# Mutating a minibinder against TsaE

The starting design is an 86-residue minibinder that lays two helices and an N-terminal loop against the tRNA threonylcarbamoyladenosine biosynthesis protein TsaE from Eubacterium.

Target sequence: MKITIKTESPEATRRLGADFGSLLSGPHTILLTGGMGAGKTAVTKGIVEGMGIFDDVSSPTYTLVNAYEDGDKKVYHFDLYRLGDPEELYEMGFEDYLREGCSLIIEWPQVACDYPFTSKIIFALDQTEKPEERLITIETEEAAVIDGLKELGW

Starting binder: ERFRLRPISEREFFRRKRRSRRFLNRQHRRALRELRRLARRRGFDFRRDRDGDLDRELRRINREYRRAKNHLDRRYFRLYQRYFAQ

In silico complex, binder last:
């Protein structure tokens, strides 16, 4: 199932992320795609806030993984752009993160695409000719996520 | 659940912790090498770095590393409790 949403500002993109995050029950793996500067970290800030986690969100550009926690809620945020090959996923202990049963948000997910994620959601950001505008495509097998976004006005 | 494993020994637990710490340290060294490469391309002109762009990036790299190290330490402390300290 798929929904395409146009946002007209970085603030709207972050709000979409927050509404999307608020609709997730149980652990999900969110694959964030889009080119450099598309707003993946901004939408990640929204998603983490929507999950009810209020932490300092920034892309883990050099360390490749961050954790955000608030009470018993936890999400792992990966940025795999600098990862050289799939063997480095093993060296970082990527399978141990999957085992924890927490949600994952993965920027630049291509190197990990062969992993058998459960509850996978593809969150794609495409730029338009307008610099603050985004076309956002969310693809999931979970109708409740799509229906919930529509009910929230998206 | 293909990535779930049976309970692990303390020896395997500490092996995984060391693996993760070595990986983090390697990424930190990689980032520092890339910054030094960029600085060499600029010719190490202090006048060009008067706004502190390279110094700011160095501080960012080190802050990211310290945050990740603290998270890793806390993660493995909590995992130890889940595996062994019940």
């Amino acid at each position: 199932m798929k929904i395409t949403i146009k946002t007209e500002s970085p603030e709207a993109t972050r709000r979409l992320g927050a509404d999307f995050g608020s609709l997730l029950s149980g652990p999900h793996t969110i694959l964030l795609t889009g080119g450099m500067g598309a707003g993946k970290t901004a939408v990640t800030k929204g998603i983490v806030e929507g999950m009810g986690i209020f932490d300092d969100v920034s892309s883990p550009t050099y360390t490749l993984v961050n954790a955000y926690e608030d009470g018993d809620k936890k999400v792992y945020h990966f940025d795999l752009y600098r990862l050289g090959d799939p063997e480095e996923l093993y060296e970082m202990g990527f399978e141990d993160y999957l085992r924890e049963g927490c949600s994952l948000i993965i920027e630049w997910p291509q190197v990990a695409c062969d992993y058998p994620f459960t509850s996978k959601i593809i969150f794609a950001l495409d730029q338009t000719e307008k610099p603050e505008e985004r076309l956002i495509t969310i693809e999931t097998e979970e109708a409740a996520v799509i229906d919930g976004l529509k009910e929230l006005g998206w | 659940e293909r990535f779930r494993l049976r309970p692990i020994s303390e020896r395997e637990f500490f092996r995984r912790k060391r693996r993760s710490r070595r990986f983090l340290n390697r990424q930190h060294r990689r980032a520092l090498r890339e910054l030094r490469r960029l600085a060499r391309r600029r010719g190490f002109d202090f006048r060009r770095d008067r706004d502190g762009d390279l110094d700011r990036e160095l501080r960012r790299i080190n802050r990211e590393y310290r945050r990740a190290k603290n998270h890793l330490d806390r993660r493995y402390f909590r995992l130890y409790q889940r595996y062994f300290a019940q």

On binder helix 1, Arg16, Arg19 and Arg26 face an acidic patch of target Glu91, Glu95 and Asp96, while binder Phe23 rests against target Leu64 and Met92. Helix 2 crosses the target loop carrying Tyr62 and Thr63. The binder's N-terminal loop lies on target Leu98 and Arg99.

All structures here are predicted, and each effect comes from a computed assessment of the interface rather than a measurement. Each mutant is built from, and compared with, the best binder so far, called the baseline.

## 1. R16K+R19K+E64Y

Binder Arg16 and Arg19 form salt bridges with the acidic patch, and binder Glu64 hydrogen-bonds to the backbone of target Thr61, Tyr62 and Thr63. The mutant is strongly disfavored by the calculation. It cannot be placed reliably on the target. Lysine keeps the charge, so the cost may lie in losing arginine's broader hydrogen bonding or crowding the loop with tyrosine.

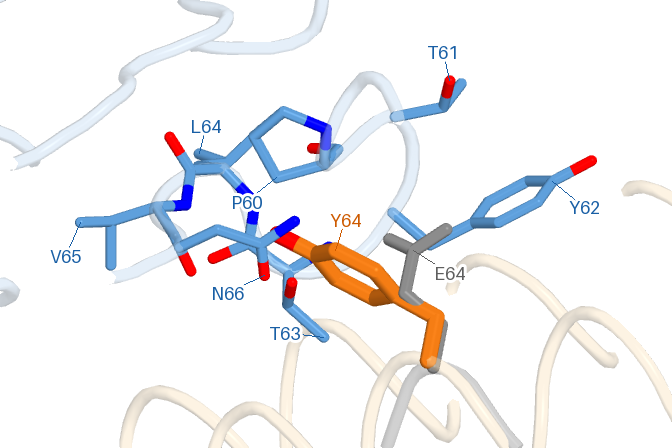
E64Y overlaid on the baseline pose near target Pro60 to Asn66, with the old side chain gray, the new one orange and target residues blue. In every panel, a dashed line is a polar contact in that particular model; the text goes by what most predictions agree on, which may be fewer bonds.

## 2. F23H+E57W+E64Y

Binder Phe23 packs against target Leu64, Leu83 and Met92, while binder Glu57 and Glu64 both engage target Tyr62. These mutations are predicted to be highly deleterious. No dependable arrangement emerges, perhaps because histidine is too polar for the hydrophobic patch or the two large rings fit poorly.

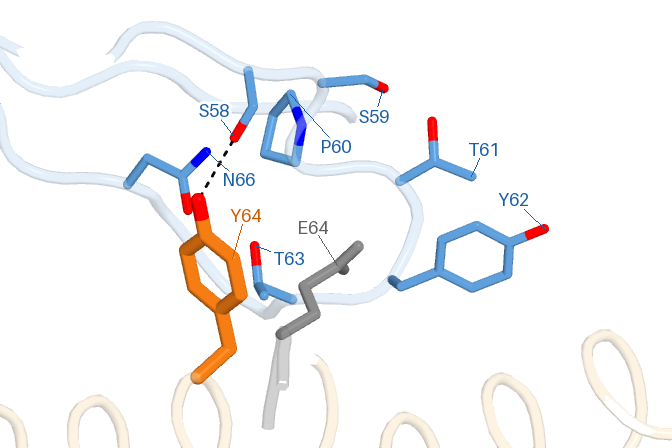
E64Y beside target Pro60, Thr61, Tyr62 and Thr63.

## 3. F23H+E64A+A68K

Binder Phe23 and Glu64 change again, along with Ala68, which touches target Thr63. The calculation strongly disfavors the combination, and its pose is uncertain. F23H recurs as a suspect, but alanine also removes side-chain hydrogen bonding, and lysine may not fit where a methyl group sat.

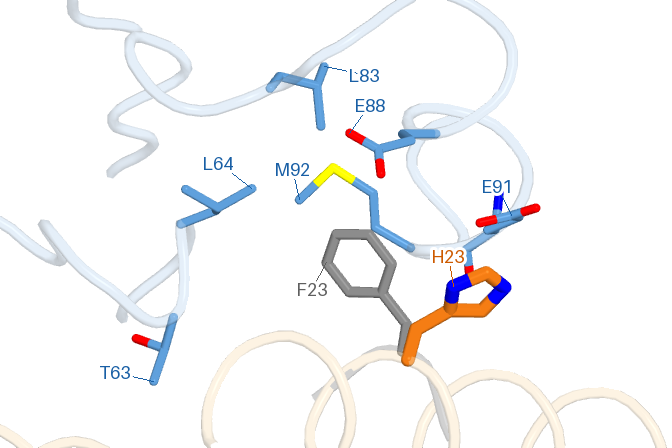
F23H overlaid on the baseline pose among target Leu64, Leu83, Glu88, Glu91 and Met92.

## 4. F3Y+R19L+R67Y

Binder Phe3 lies on target Leu98 and Pro116. Binder Arg19 bonds with target Tyr90, Glu95 and Asp96, and binder Arg67 pairs with target Asp55. The predicted effect is deleterious. In the binder, Tyr3 keeps the old packing, Tyr67 finds no lasting partner, and Leu19 merely rests on target Tyr90. The lost polar contacts probably outweigh gains such as a salt bridge from binder Arg16 to target Glu95.

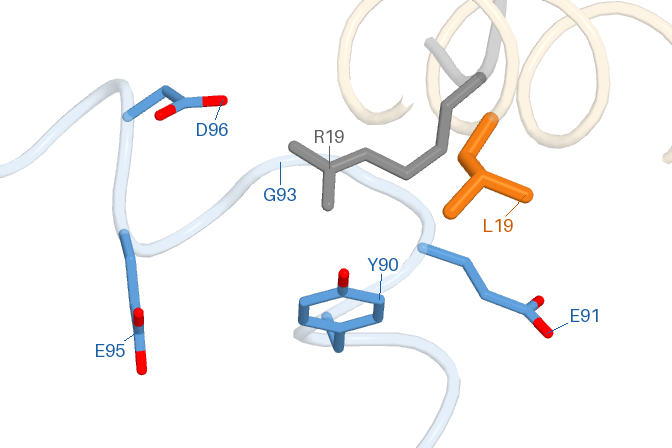
R19L with target Tyr90, Glu91, Glu95 and Asp96.

## 5. E34D+I61F+H71R

Binder Glu34 pairs with target Arg82, while binder Ile61 and His71 touch target Tyr62 and Ala67, respectively. This mutant is disfavored by the calculation. Binder Asp34 and Phe61 keep those partners, and Arg71 reaches the backbone of target Val65. However, binder Glu57 loses its hydrogen bond to target Tyr62, and binder Arg19 its bridge to target Asp96, suggesting an unhelpful shift in fit.

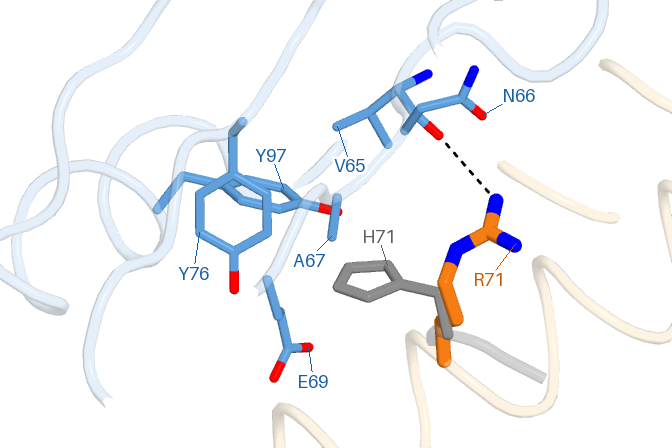
H71R near target Val65, Ala67 and Glu69.

## 6. R26Q+A31L+A68R

Binder Arg26 bridges to target Glu91, and binder Ala31 and Ala68 sit against target Tyr62 and Thr63. The set is predicted to be severely deleterious. Its contacts cannot be read with confidence. Larger side chains may push the helices off the target loop, and glutamine cannot supply the lost charge.

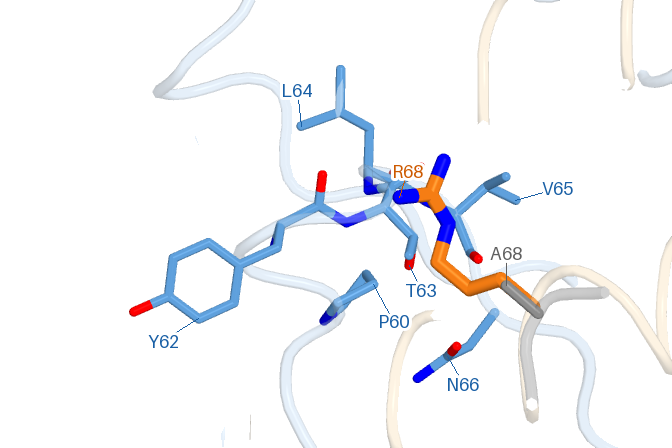
A68R overlaid on the baseline pose near target Tyr62, Thr63 and Leu64.

## 7. R16Y+E57A+R74I

Binder Arg16 and Arg74 pair with target Asp96 and Glu69, and binder Glu57 hydrogen-bonds to target Tyr62. The calculation disfavors their replacement and leaves the docking unresolved. Removing charged partners from both helices is a plausible cause.

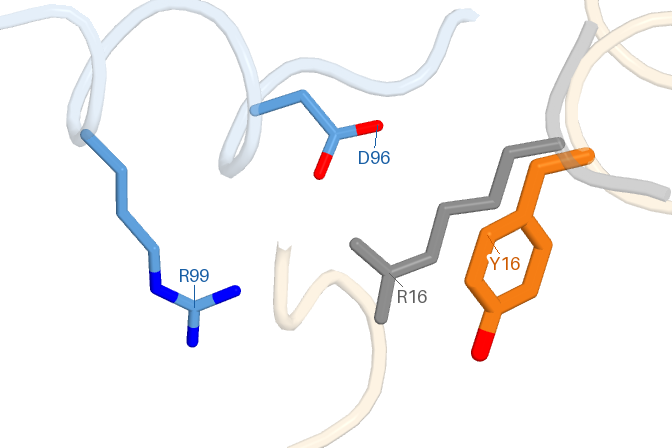
R16Y with target Asp96 and Arg99.

## 8. R19N+Y76V+Y83F

Binder Arg19 engages target Tyr90 and the acidic patch, whereas binder Tyr76 and Tyr83 only graze target Asp96 and Arg99. A deleterious effect is predicted, with no well-defined complex. Short, neutral asparagine probably cannot do the work of arginine, although the other mutations may contribute.

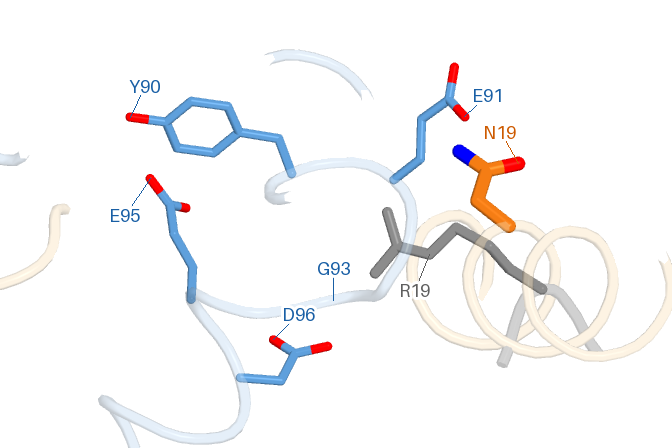
R19N with target Tyr90, Glu91, Glu95 and Asp96.

## 9. S20Y+R67M+R78H

Binder Ser20 brushes target Glu91 and Met92, while binder Arg67 and Arg78 pair with target Asp55 and Glu69. The mutant is disfavored by the calculation. Binder Tyr20 packs on target Met92 and Tyr97 and hydrogen-bonds to the latter. Yet binder Met67 and His78 disengage and Arg19 loses its salt bridges, so the new packing seems not to repay the lost charge pairs.

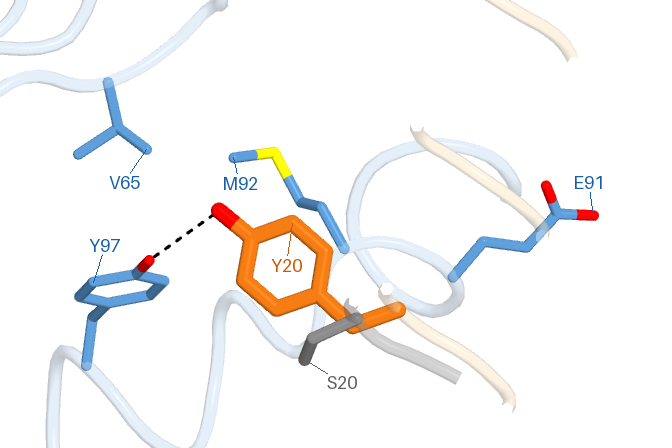
S20Y among target Val65, Glu91, Met92 and Tyr97.

## 10. L5I+A31P+E34S

Binder Leu5 touches target Arg99, binder Ala31 touches target Tyr62, and binder Glu34 pairs with target Arg82. Together the mutations are predicted to be deleterious. In the binder, Ile5 makes only glancing contact, and both Ser34 and Arg30 let go of target Arg82. Binder Pro31 still meets target Tyr62, but proline may strain helix 1.

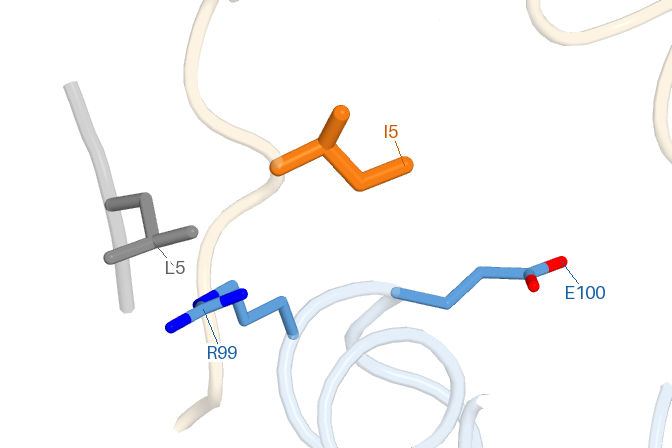
L5I near target Arg99 and Glu100, with the old binder overlaid on the new pose.

## 11. F23L+R30Q+R60E

Binder Phe23 covers the hydrophobic patch, while binder Arg30 and Arg60 hydrogen-bond to the target's Arg82 backbone and Thr61, respectively. The calculation heavily disfavors this mutant and yields no trustworthy placement. Leucine is hydrophobic, so position 23 may need phenylalanine's size and shape as well, though the other mutations cloud that inference.

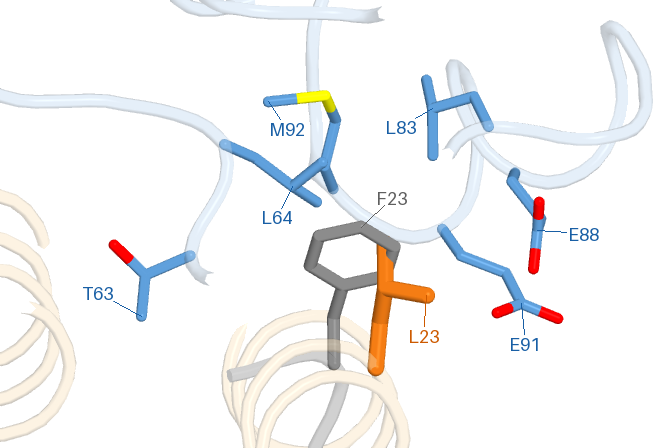
F23L among target Leu64, Leu83, Glu88, Glu91 and Met92.

## 12. L5F+R60E+H71D

Binder Leu5, Arg60 and His71 contact target Arg99, Thr61 and Ala67, respectively. This combination is predicted to be beneficial and becomes the baseline. Binder Phe5 spans target Leu98 and Arg99, and binder Arg16 and Arg75 gain bonds to target Glu95 and Tyr97. These gains may outweigh several lost polar contacts and the placing of binder Asp71 near like-charged target Glu69. Binder Glu60 has no stable partner, but its acceptance here points toward F23L or R30Q as the trouble in mutant 11.

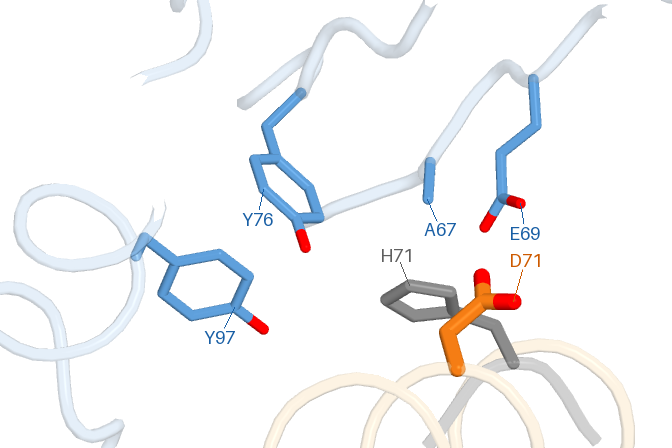
H71D near target Ala67, Glu69, Tyr76 and Tyr97.

## 13. R2T+E64Q+R67L

Binder Arg2 has no regular partner, Glu64 bonds to target Thr61 through Thr63, and binder Arg67 bridges to target Asp55. The calculation favors the mutant, and all three mutations are carried forward. Binder Thr2 skims target Thr118, binder Gln64 holds only target Tyr62, and binder Leu67 makes no persistent contact. Although binder Phe3 gains packing on target Pro116, the contacts do not readily explain the improvement.

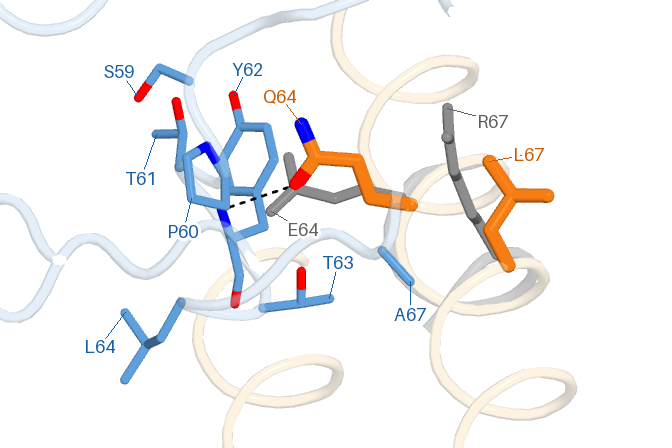
E64Q+R67L with target Ser59 to Leu64 and Ala67.

## 14. R16L+Q64N+D71E

Binder Arg16 now pairs with target Glu95 and Asp96, binder Gln64 bonds to the target Tyr62 backbone, and binder Asp71 pairs with target Lys74. The predicted effect is strongly deleterious, and the binding geometry becomes unclear. Leucine's inability to pair with the acidic patch is one likely cause, but the altered side-chain lengths at 64 and 71 could also matter.

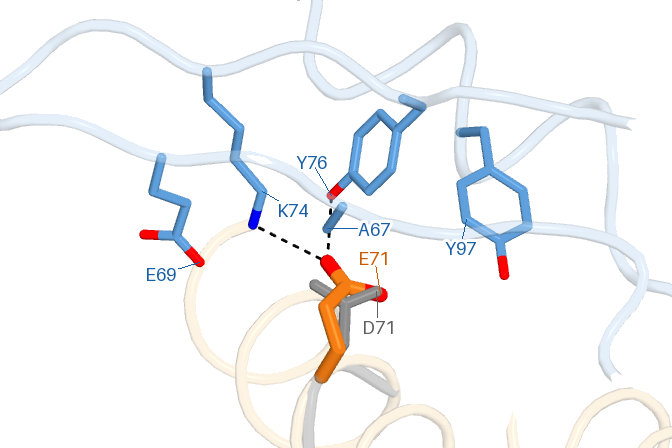
D71E near target Ala67, Glu69 and Lys74.

## 15. R4N+Q27R+A85L

Binder Arg4 and Ala85 make no sustained contact, and Gln27 only just reaches target Tyr62. Favored by the calculation, this mutant becomes the baseline. Binder Arg27 hydrogen-bonds to the target Tyr62 backbone and packs on target Leu64, and binder Tyr65 gains a bond to the same backbone. The backbone of binder Asn4 bonds to target Arg99, while binder Leu85 stays free. Better anchoring of the target loop may explain the gain, though no mutation is tested alone.

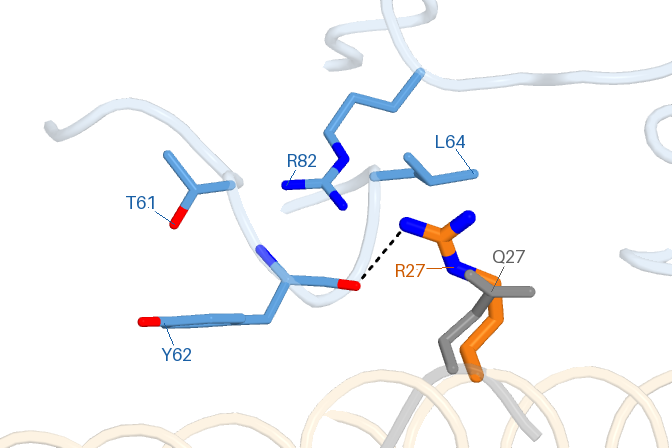
Q27R with target Thr61, Tyr62, Leu64 and Arg82.

## 16. F3Y+L67R+K69Q

Binder Phe3 packs against target Glu95, Leu98, Arg99 and Pro116, whereas binder Leu67 and Lys69 lack steady partners. The set is predicted to be roughly neutral and is not kept. Binder Arg67 regains its bridge to target Asp55 and bonds to the target Ala67 backbone, but binder Tyr3 retains only target Leu98 and Arg99. Gains and losses may cancel.

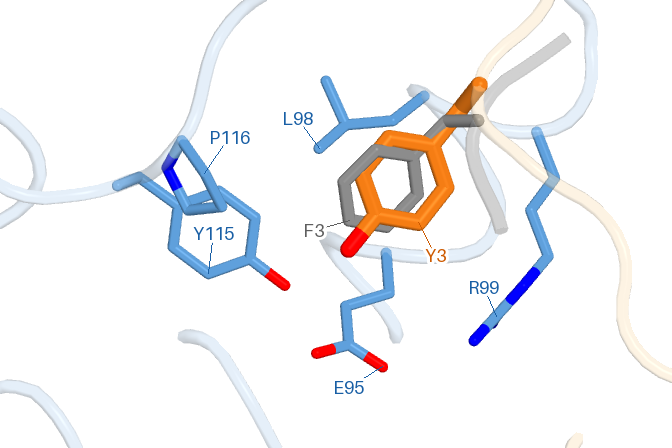
F3Y among target Glu95, Leu98, Arg99 and Pro116.

## 17. R6P+I8L+L67R

None of binder Arg6, Ile8 and Leu67 holds the target consistently. The calculation disfavors the mutant, so the baseline stands. Binder Pro6 and Leu8 both engage target Arg99, and binder Arg67 again pairs with target Asp55, while binder Phe3 slips off target Arg99. The contacts, mostly gains, do not account for the result.

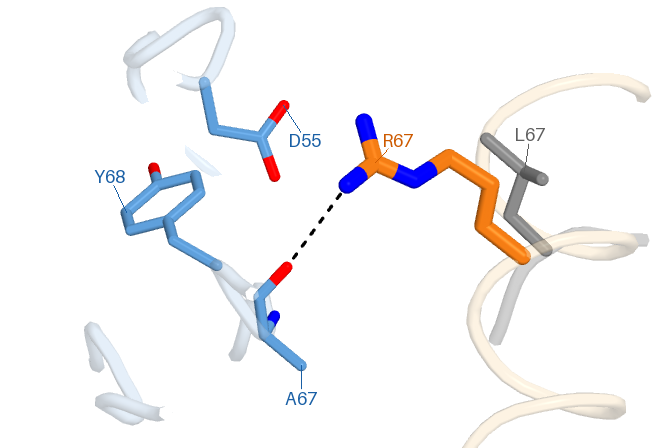
L67R with target Asp55, Ala67 and Tyr68.

## The resulting design

Mutant 15 is the best overall and is strongly favored over the start by the calculation. It carries R2T+R4N+L5F+Q27R+R60E+E64Q+R67L+H71D+A85L, and its interface is confidently modelled.

Final binder: ETFNFRPISEREFFRRKRRSRRFLNRRHRRALRELRRLARRRGFDFRRDRDGDLDRELREINRQYRLAKNDLDRRYFRLYQRYFLQ

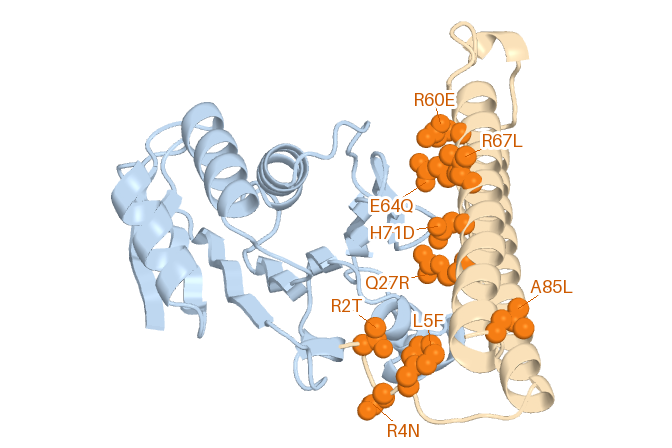
The final complex, with the target pale blue, the binder pale orange and side chains that differ from the start as orange spheres.

## What the target wants

On binder helix 1, the predictions favor arginines at 16, 19 and 26 facing the acidic patch, and phenylalanine at 23 against target Leu64 and Met92. They favor surrounding target Tyr62 with hydrogen bonds from binder Arg27, Glu57 and Tyr65 and packing from binder Ile61, with small binder Ala68 against target Thr63.

In the favored design, aromatic binder Phe3 and Phe5 cover the region of target Leu98 and Arg99. On helix 2, binder Asp71, Arg74 and Arg78 complement target Lys74, Glu69 and Glu100. The salt bridge from binder position 67 appears dispensable, and extra contacts alone do not ensure a better prediction.

Because the mutations come in groups, rules for single positions remain inferences. With that limit, the predictions favor avoiding replacement of binder Arg16, Arg19 or Phe23, tyrosine or side chains shorter than glutamine at 64, leucine or proline at 31, and long, positively charged side chains at 68.